Biochemist: The target is a bacterial winged helix DNA-binding domain-containing protein, or possibly one domain of it, and the binder is a nanobody.

Target sequence: MEINTIPEAFQTKLRLAVLSALLTGTKSFKELKTITSATDGNLGIQLNKLSEMEYLTIEKAFVNNKPQTTYTLTEFGRKQFKEYVELLESLLSSSE

Starting nanobody: EVQLVESGGGLVQAGGSLRLSCVASGIILEDYIVAWYRQPPGNERDWVATIFRRVIFYADSVKGRFTVSRDNAKNTLYLQMNSLEPEDTATYYCWDRDNRIWGQGTLVTVSS

Modelled complex:
């Protein structure tokens, strides 16, 4: 991953916060809202855009007999996150 | 053959501290997404913290009390747990997210 080719999925605070939260496993909308402190509208829009970019999948499920939407990081999303972190470390090491 | 071996668990009084270790073989920890999880008695495993390179994330319930660190020369991950509470009682596991390999776990009991 080169600095001039950083994917759009990593270029906002909210998208980065969502992807980092999903590294630890599947999260509900409510969990992601709590973690990111985002508004419902903005979070929903960004989750759909990340899904369109194939960074996460969206699944509707029942939790305690209530419908919930859950979000899971894809294999592609996980690999892209690792490459992004590796790029940032490379930039820090070369800054001297 | 990837193996993760946790140690350092035990009995500690509330307010106390404990340091857990996770020794890895078959991988270089720095290159993998690795996490600490815990399983309270009779409950599901809960996420505690994740580390990849120098990036570390903590669950809100442990933020400020727990610290993750890694010694690359010893290929060992640490969890420093301070200000322990009875609700921190659990079996603690390290987990390699990339290979989906769990350690055997180490039991931490916090008495009131």
């Amino acid at each position: 991953m080169e600095i001039n080719t950083i994917p759009e999925a990593f270029q906002t605070k909210l998208r980065l916060a969502v992807l980092s939260a999903l590294l630890t496993g599947t999260k509900s909308f409510k969990e992601l809202k709590t973690i990111t402190s985002a508004t419902d509208g903005n979070l929903g829009i960004q989750l759909n855009k990340l899904s369109e970019m194939e960074y996460l999948t969206i699944e509707k499920a029942f939790v305690n007999n209530k419908p919930q939407t859950t979000y899971t990081l894809t294999e592609f999303g996980r690999k892209q996150f690792k490459e992004y972190v590796e790029l940032l470390e490379s930039l820090l090491s070369s800054s001297e | 053959e990837v193996q993760l071996v946790e140690s350092g668990g035990g009995l500690v009084q509330a307010g106390g501290s404990l340091r857990l270790s996770c020794v890895a073989s078959g991988i270089i920890l720095e290159d993998y997404i690795v996490a600490w999880y815990r399983q309270p008695p009779g409950n599901e495993r809960d996420w505690v913290a994740t580390i990849f390179r120098r990036v570390i994330f903590y669950a809100d319930s442990v933020k400020g009390r727990f610290t993750v660190s890694r010694d690359n020369a010893k290929n060992t991950l640490y969890l420093q747990m301070n200000s322990l509470e009875p609700e921190d009682t659990a079996t603690y596991y390290c987990w390699d997210r990339d290979n989906r390999i769990w350690g055997q776990g180490t039991l931490v009991t916090v008495s009131s």

Where is the site?

Structural biologist: Mostly on the target's helices, around Leu23 and Thr24 and along the stretch from Arg78 to Glu89. Numbering is sequential along each chain, not by an antibody scheme. All the structures and binding effects here are computed, not measured.

Biochemist: The first step is p.Phe57Ile + p.Arg97Val. In CDR2, Phe57 rests on target Ser20 and Phe81. In CDR3, Arg97 hydrogen-bonds to target Leu23's backbone and lies against Leu23 and Arg78. Does the variant gain or lose affinity?

Structural biologist: It is predicted to lose affinity, so the start remains the working design. No reliable pose emerges. Valine removes a like charge near target Arg78, but cannot supply arginine's side-chain hydrogen bond; either mutation could be responsible.

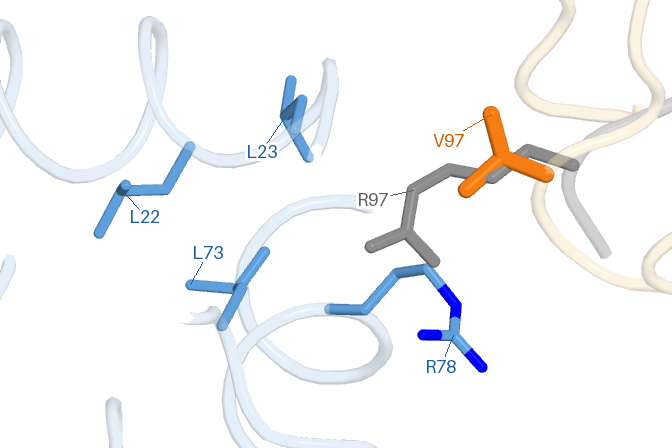
The p.Arg97Val site near target Leu23 and Arg78, with the old side chain gray, the new one orange and target residues blue. Each close-up shows one of several predicted models, with close polar atoms joined by dashes; the description keeps to bonds found in a majority of the models.

Biochemist: Next is p.Arg53Asn + p.Arg97Trp. Besides Arg97, this replaces CDR2's Arg53, which touches target Val85 and forms salt bridges with Glu86 and Glu89. Would it be preferred over the working design?

Structural biologist: No, the working design is predicted to bind far better. The variant's placement is uncertain. Neutral asparagine cannot form salt bridges, and tryptophan may fit poorly where a flexible arginine lay.

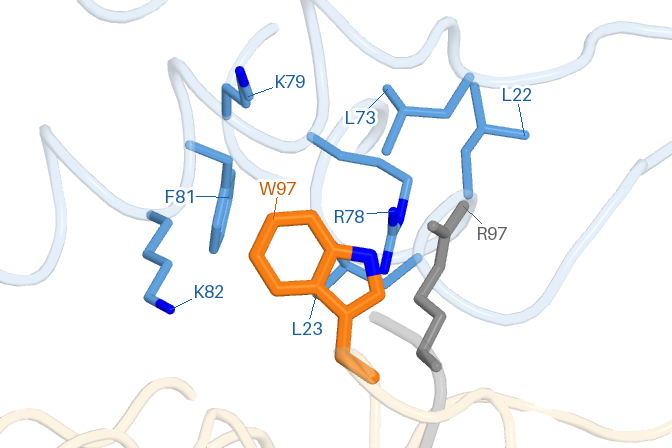
The p.Arg97Trp site with target Leu23, Arg78, Phe81 and Lys82.

Biochemist: Should I prioritize p.Phe52Met + p.Arg97Asn? Phe52, in CDR2, lies across target Lys82, Val85 and Glu86, while Arg97 holds Leu23's backbone.

Structural biologist: No, predicted binding falls sharply, with no dependable pose. Methionine lacks the flat ring, and asparagine may be too short to reach that backbone.

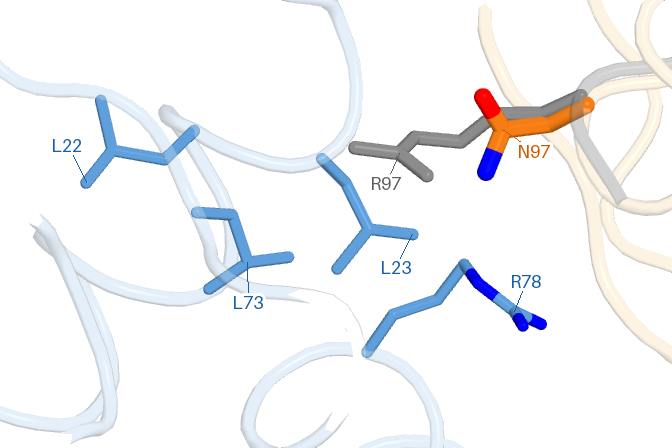
The p.Arg97Asn variant overlaid on the earlier pose, near target Leu23 and Arg78.

Biochemist: With p.Phe57Trp + p.Asp98Asn, we change the ring on target Ser20 and Phe81, and the CDR3 aspartate that pairs with target Arg78 and Lys82. Is affinity gained or lost?

Structural biologist: The prediction is a large loss, and the complex is unresolved. Asparagine keeps aspartate's shape without its charge, probably weakening that pairing. Tryptophan's bulk may also interfere.

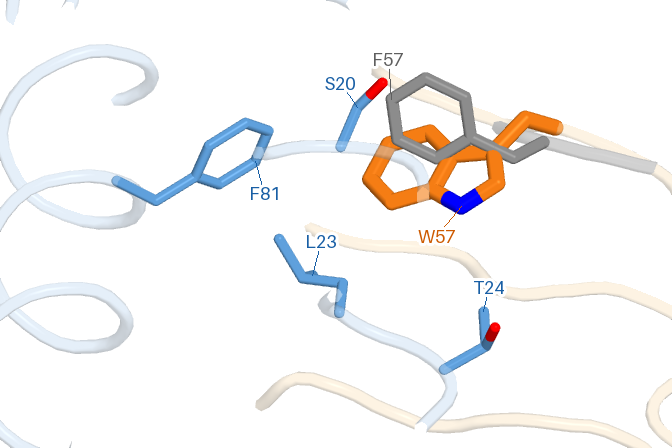
The p.Phe57Trp variant overlaid on the earlier pose, beside target Ser20, Thr24 and Phe81.

Biochemist: Would p.Arg53Tyr + p.Val55Glu be preferred? Arg53 pairs with the target's glutamates, and its CDR2 neighbor Val55 touches target Val85.

Structural biologist: No, the working design is expected to bind much better. There is no trustworthy pose, but removing a positive charge and adding a negative one near target Glu86 and Glu89 plausibly turns attraction into repulsion.

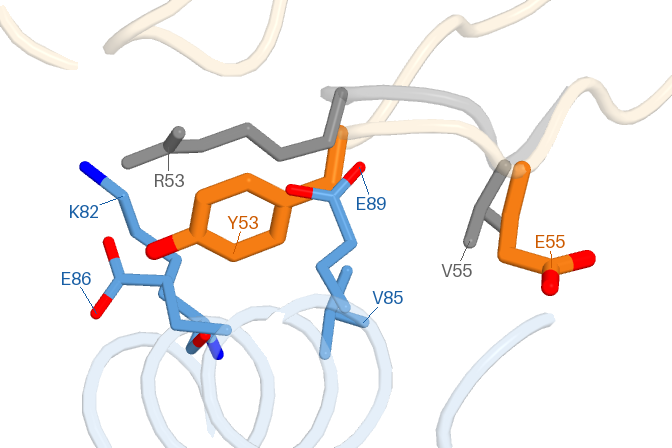
The p.Arg53Tyr + p.Val55Glu variant overlaid on the earlier pose, with target Val85, Glu86 and Glu89.

Biochemist: Does p.Ile28Thr + p.Arg54Phe deserve priority? Ile28, in CDR1, has no stable target contact. Arg54, in CDR2, hydrogen-bonds through its backbone to target Glu89.

Structural biologist: Yes, predicted binding rises, and this becomes the working design. The hydrogen bond goes, but Phe54 settles against target Val85, Leu88, Glu89 and Leu92. Covering that largely hydrophobic patch is the likely benefit, since Thr28 stays out of contact, though neither mutation is tested alone.

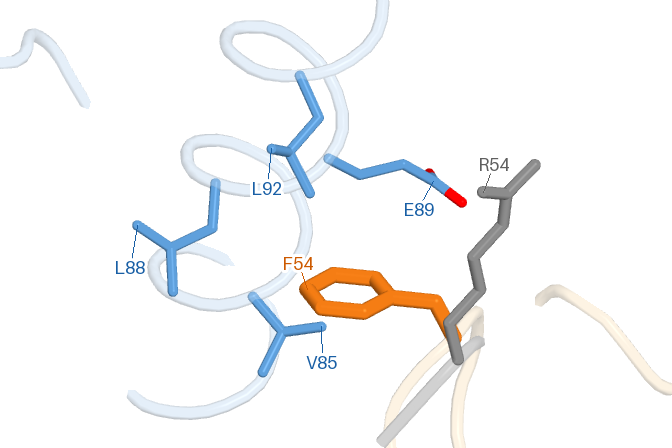
The p.Arg54Phe site with target Val85, Leu88, Glu89 and Leu92.

Biochemist: Now p.Ile33Gln + p.Phe52Tyr. CDR1's Ile33 sits against target Leu23, Arg78 and Lys82, and Phe52 against Lys82, Val85 and Glu86. What happens to affinity?

Structural biologist: Computed affinity drops, so the working design stands. Gln33 hydrogen-bonds to target Arg78 and Leu23's backbone, and Tyr52 to Glu86. However, position 33 stops packing against Arg78 and Lys82, and the nanobody's Asp31 and Tyr37 lose their hydrogen bonds to the target. The new polar contacts may not repay those losses.

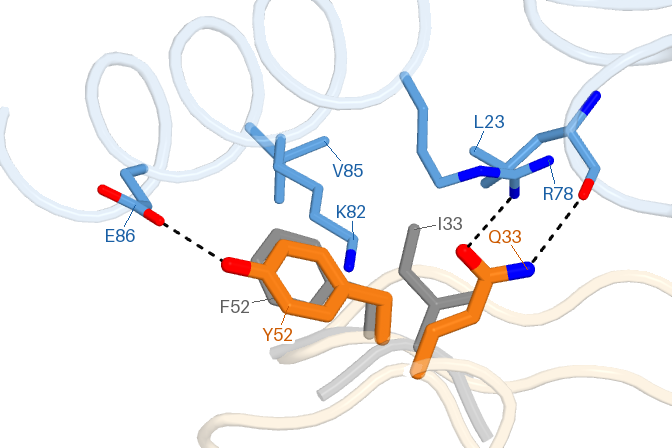
The p.Ile33Gln + p.Phe52Tyr sites with target Leu23, Arg78, Lys82 and Glu86.

Biochemist: Would you prefer p.Phe52Gln + p.Asp98Glu? It changes the ring over target Val85 and the acid paired with Arg78 and Lys82.

Structural biologist: No, the predictions strongly favor the working design, and cannot place the variant reliably. Glutamine gives up aromatic packing, while glutamate keeps the charge but may carry it too far out.

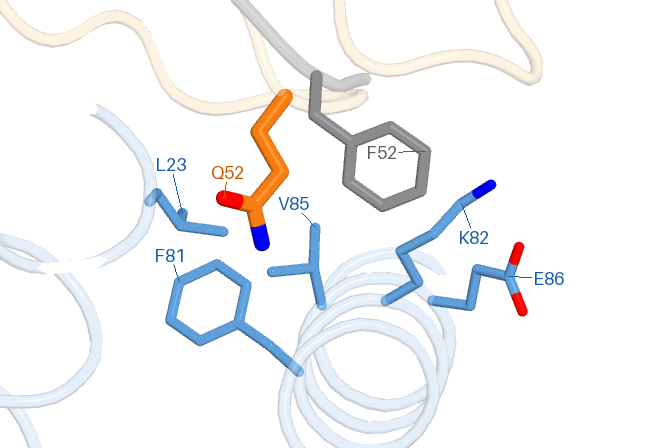
The p.Phe52Gln variant overlaid on the earlier pose, near target Lys82, Val85 and Glu86.

Biochemist: Should I put p.Arg97Asn + p.Asp98Asn forward? These residues hold target Leu23's backbone and the Arg78 and Lys82 charges, respectively.

Structural biologist: No, modelled binding falls steeply, without a convincing pose. CDR3 probably loses its backbone grip and its salt bridges together.

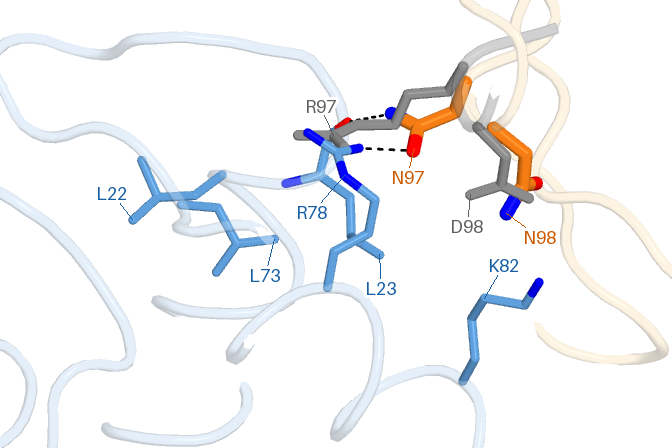
The p.Arg97Asn + p.Asp98Asn sites with target Leu23, Arg78 and Lys82.

Biochemist: Consider p.Thr50Pro + p.Phe57Leu. Thr50, in CDR2, only grazes target Thr24, and Phe57 rests on Ser20 and Phe81. Does affinity rise or fall?

Structural biologist: It is predicted to rise, making this the working design. Pro50 nestles against target Leu23 and Thr24, and Leu57 against Ala21 and Ile35. The nanobody's framework also gains packing, Tyr37 on target Thr24 and Trp47 on Lys27 and Ile35, although Phe54 leaves target Leu92. Closer nonpolar contact around Thr24 may explain the gain, but the credit cannot be divided.

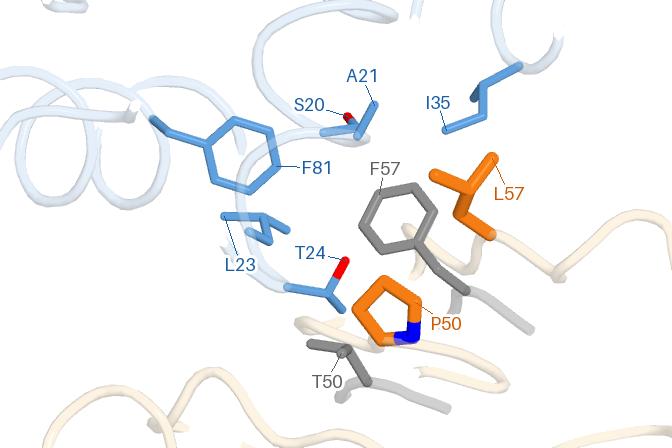
The p.Thr50Pro + p.Phe57Leu sites with target Ala21, Leu23, Thr24 and Ile35.

Biochemist: Would p.Pro50His + p.Arg53Val be preferred over that? Pro50 contacts target Leu23 and Thr24, and Arg53 still pairs with Glu86 and Glu89.

Structural biologist: No, the working design is computed to bind far better. The variant has no settled pose. Histidine may crowd proline's niche, and valine offers the glutamates no charge.

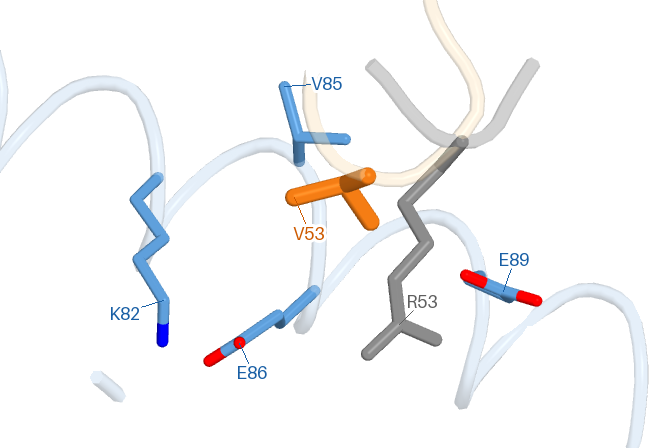
The p.Arg53Val site with target Val85, Glu86 and Glu89.

Biochemist: Is p.Tyr32Asp + p.Arg53Leu worth prioritizing? Tyr32, in CDR1, just brushes target Lys82, while Arg53 lies on Val85 and reaches the glutamates.

Structural biologist: No, expected binding drops heavily, and the docking is uncertain. Leucine could cover target Val85 but cannot form salt bridges, a deficit shared by every replacement tried at 53. Asp32's part is unclear.

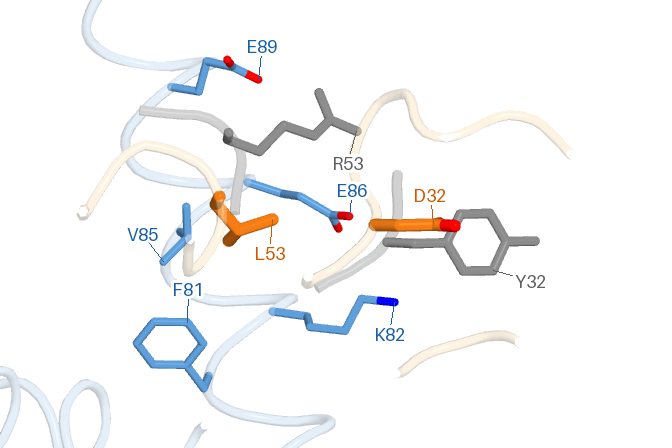
The p.Tyr32Asp + p.Arg53Leu variant overlaid on the earlier pose, with target Lys82, Glu86 and Glu89.

Biochemist: In p.Phe52Asp + p.Arg97Phe, the old Phe52 now touches target Phe81 as well as Lys82, Val85 and Glu86, and Arg97 bonds to Leu23. Is that a gain or a loss?

Structural biologist: A large predicted loss of affinity, with no credible pose. Aspartate would put a negative charge on a partly hydrophobic surface beside target Glu86, and phenylalanine's ring cannot replace arginine's hydrogen bond.

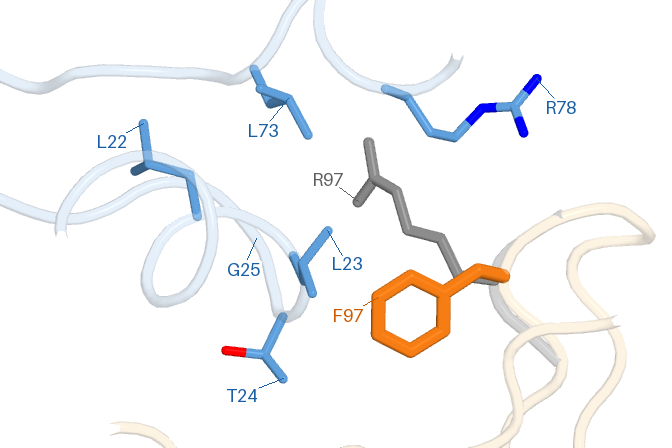
The p.Arg97Phe variant overlaid on the earlier pose, near target Leu23 and Arg78.

Biochemist: Would p.Arg97Tyr + p.Asp98Gln engage the target better? Again, the old residues contact target Leu23, Arg78 and Lys82.

Structural biologist: No, the working design is far ahead in predicted binding, and the variant's position is undetermined. Both new side chains can hydrogen-bond, but tyrosine may lack the geometry, and glutamine lacks the charge.

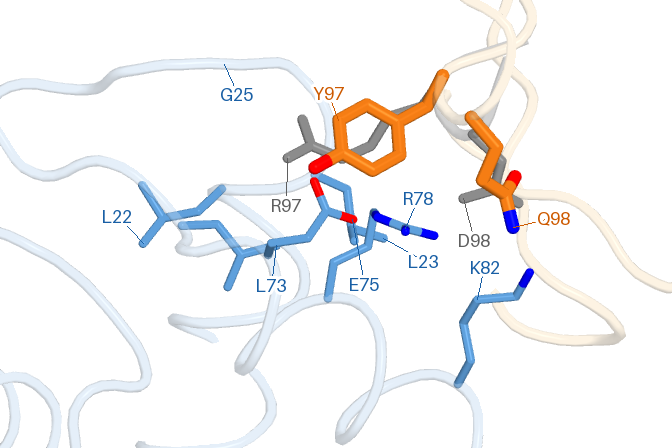
The p.Arg97Tyr + p.Asp98Gln variant overlaid on the earlier pose, with target Leu23, Arg78 and Lys82.

Biochemist: Should I prioritize p.Tyr32His + p.Phe52Tyr? Tyr32 skims target Lys82, and Phe52 covers Phe81, Lys82, Val85 and Glu86.

Structural biologist: Yes, predicted binding improves, and it becomes the working design. His32 remains marginal. Tyr52 keeps the ring's packing and adds a hydrogen bond to target Glu86, though the nanobody's Arg53 loses its salt bridge there. The hydroxyl may help, which would implicate Gln33 in the earlier loss with Tyr52, but the backgrounds differ and His32 could contribute.

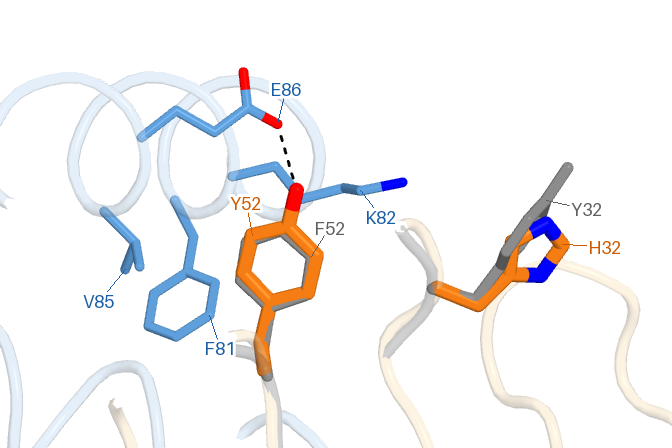
The p.Tyr32His + p.Phe52Tyr sites with target Phe81, Lys82, Val85 and Glu86.

Biochemist: Take p.Tyr52Arg + p.Arg97Phe. Tyr52 lies along that helix, bonded to target Glu86, and Arg97 still holds Leu23's backbone. Does it gain or lose affinity?

Structural biologist: It is predicted to lose a great deal, and yields no reliable pose. Arg52 might pair with target Glu86, but it sacrifices the ring and would sit near Lys82, while Phe97 again forfeits a hydrogen bond.

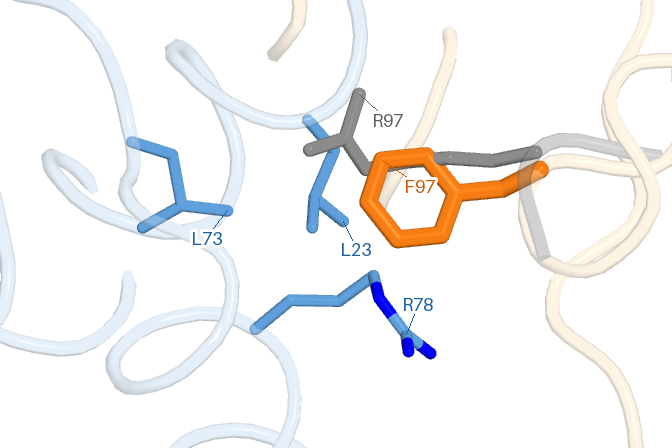
The p.Arg97Phe variant overlaid on the earlier pose, with target Leu23, Leu73 and Arg78.

Biochemist: Which design comes out best overall?

Structural biologist: The one carrying p.Ile28Thr + p.Tyr32His + p.Thr50Pro + p.Phe52Tyr + p.Arg54Phe + p.Phe57Leu. It is predicted to bind far better than the start, with a confidently modelled interface.

Final nanobody: EVQLVESGGGLVQAGGSLRLSCVASGITLEDHIVAWYRQPPGNERDWVAPIYRFVILYADSVKGRFTVSRDNAKNTLYLQMNSLEPEDTATYYCWDRDNRIWGQGTLVTVSS

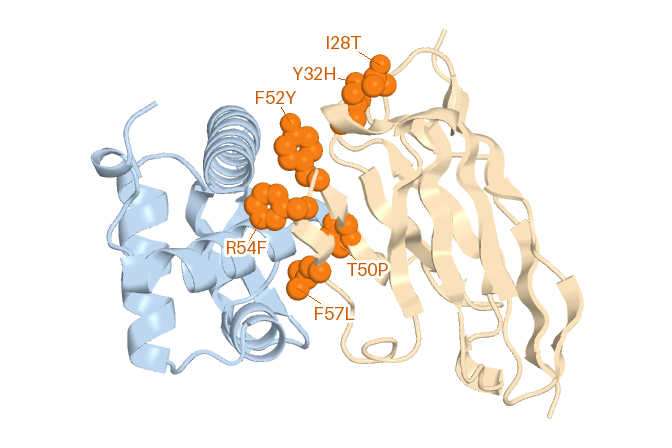
The whole final complex, with the target pale blue, the nanobody pale orange and side chains that differ from the start as orange spheres.

Biochemist: So what does this target want from a binder?

Structural biologist: The predictions favor nonpolar packing flanked by matched charges. On the nanobody, that means an aromatic at 52, with tyrosine able to reach target Glu86, and phenylalanine at 54 over target Val85 and Leu88. Pro50 and Leu57, with framework Tyr37 and Trp47, suit the surface around target Thr24 and Ile35, while Ile33 and Val55 supply further hydrophobic contact.

They also favor keeping Arg53 for target Glu89, Asp98 for target Arg78 and Lys82, and Arg97 for target Leu23's backbone, despite its like charge near Arg78. Every variant replacing one of these fares worse. They disfavor losing the ring at 52, bulk at 50 or 57, glutamine at 33 and acids facing the target's glutamates. Since the mutations all come in pairs, each preference remains an inference.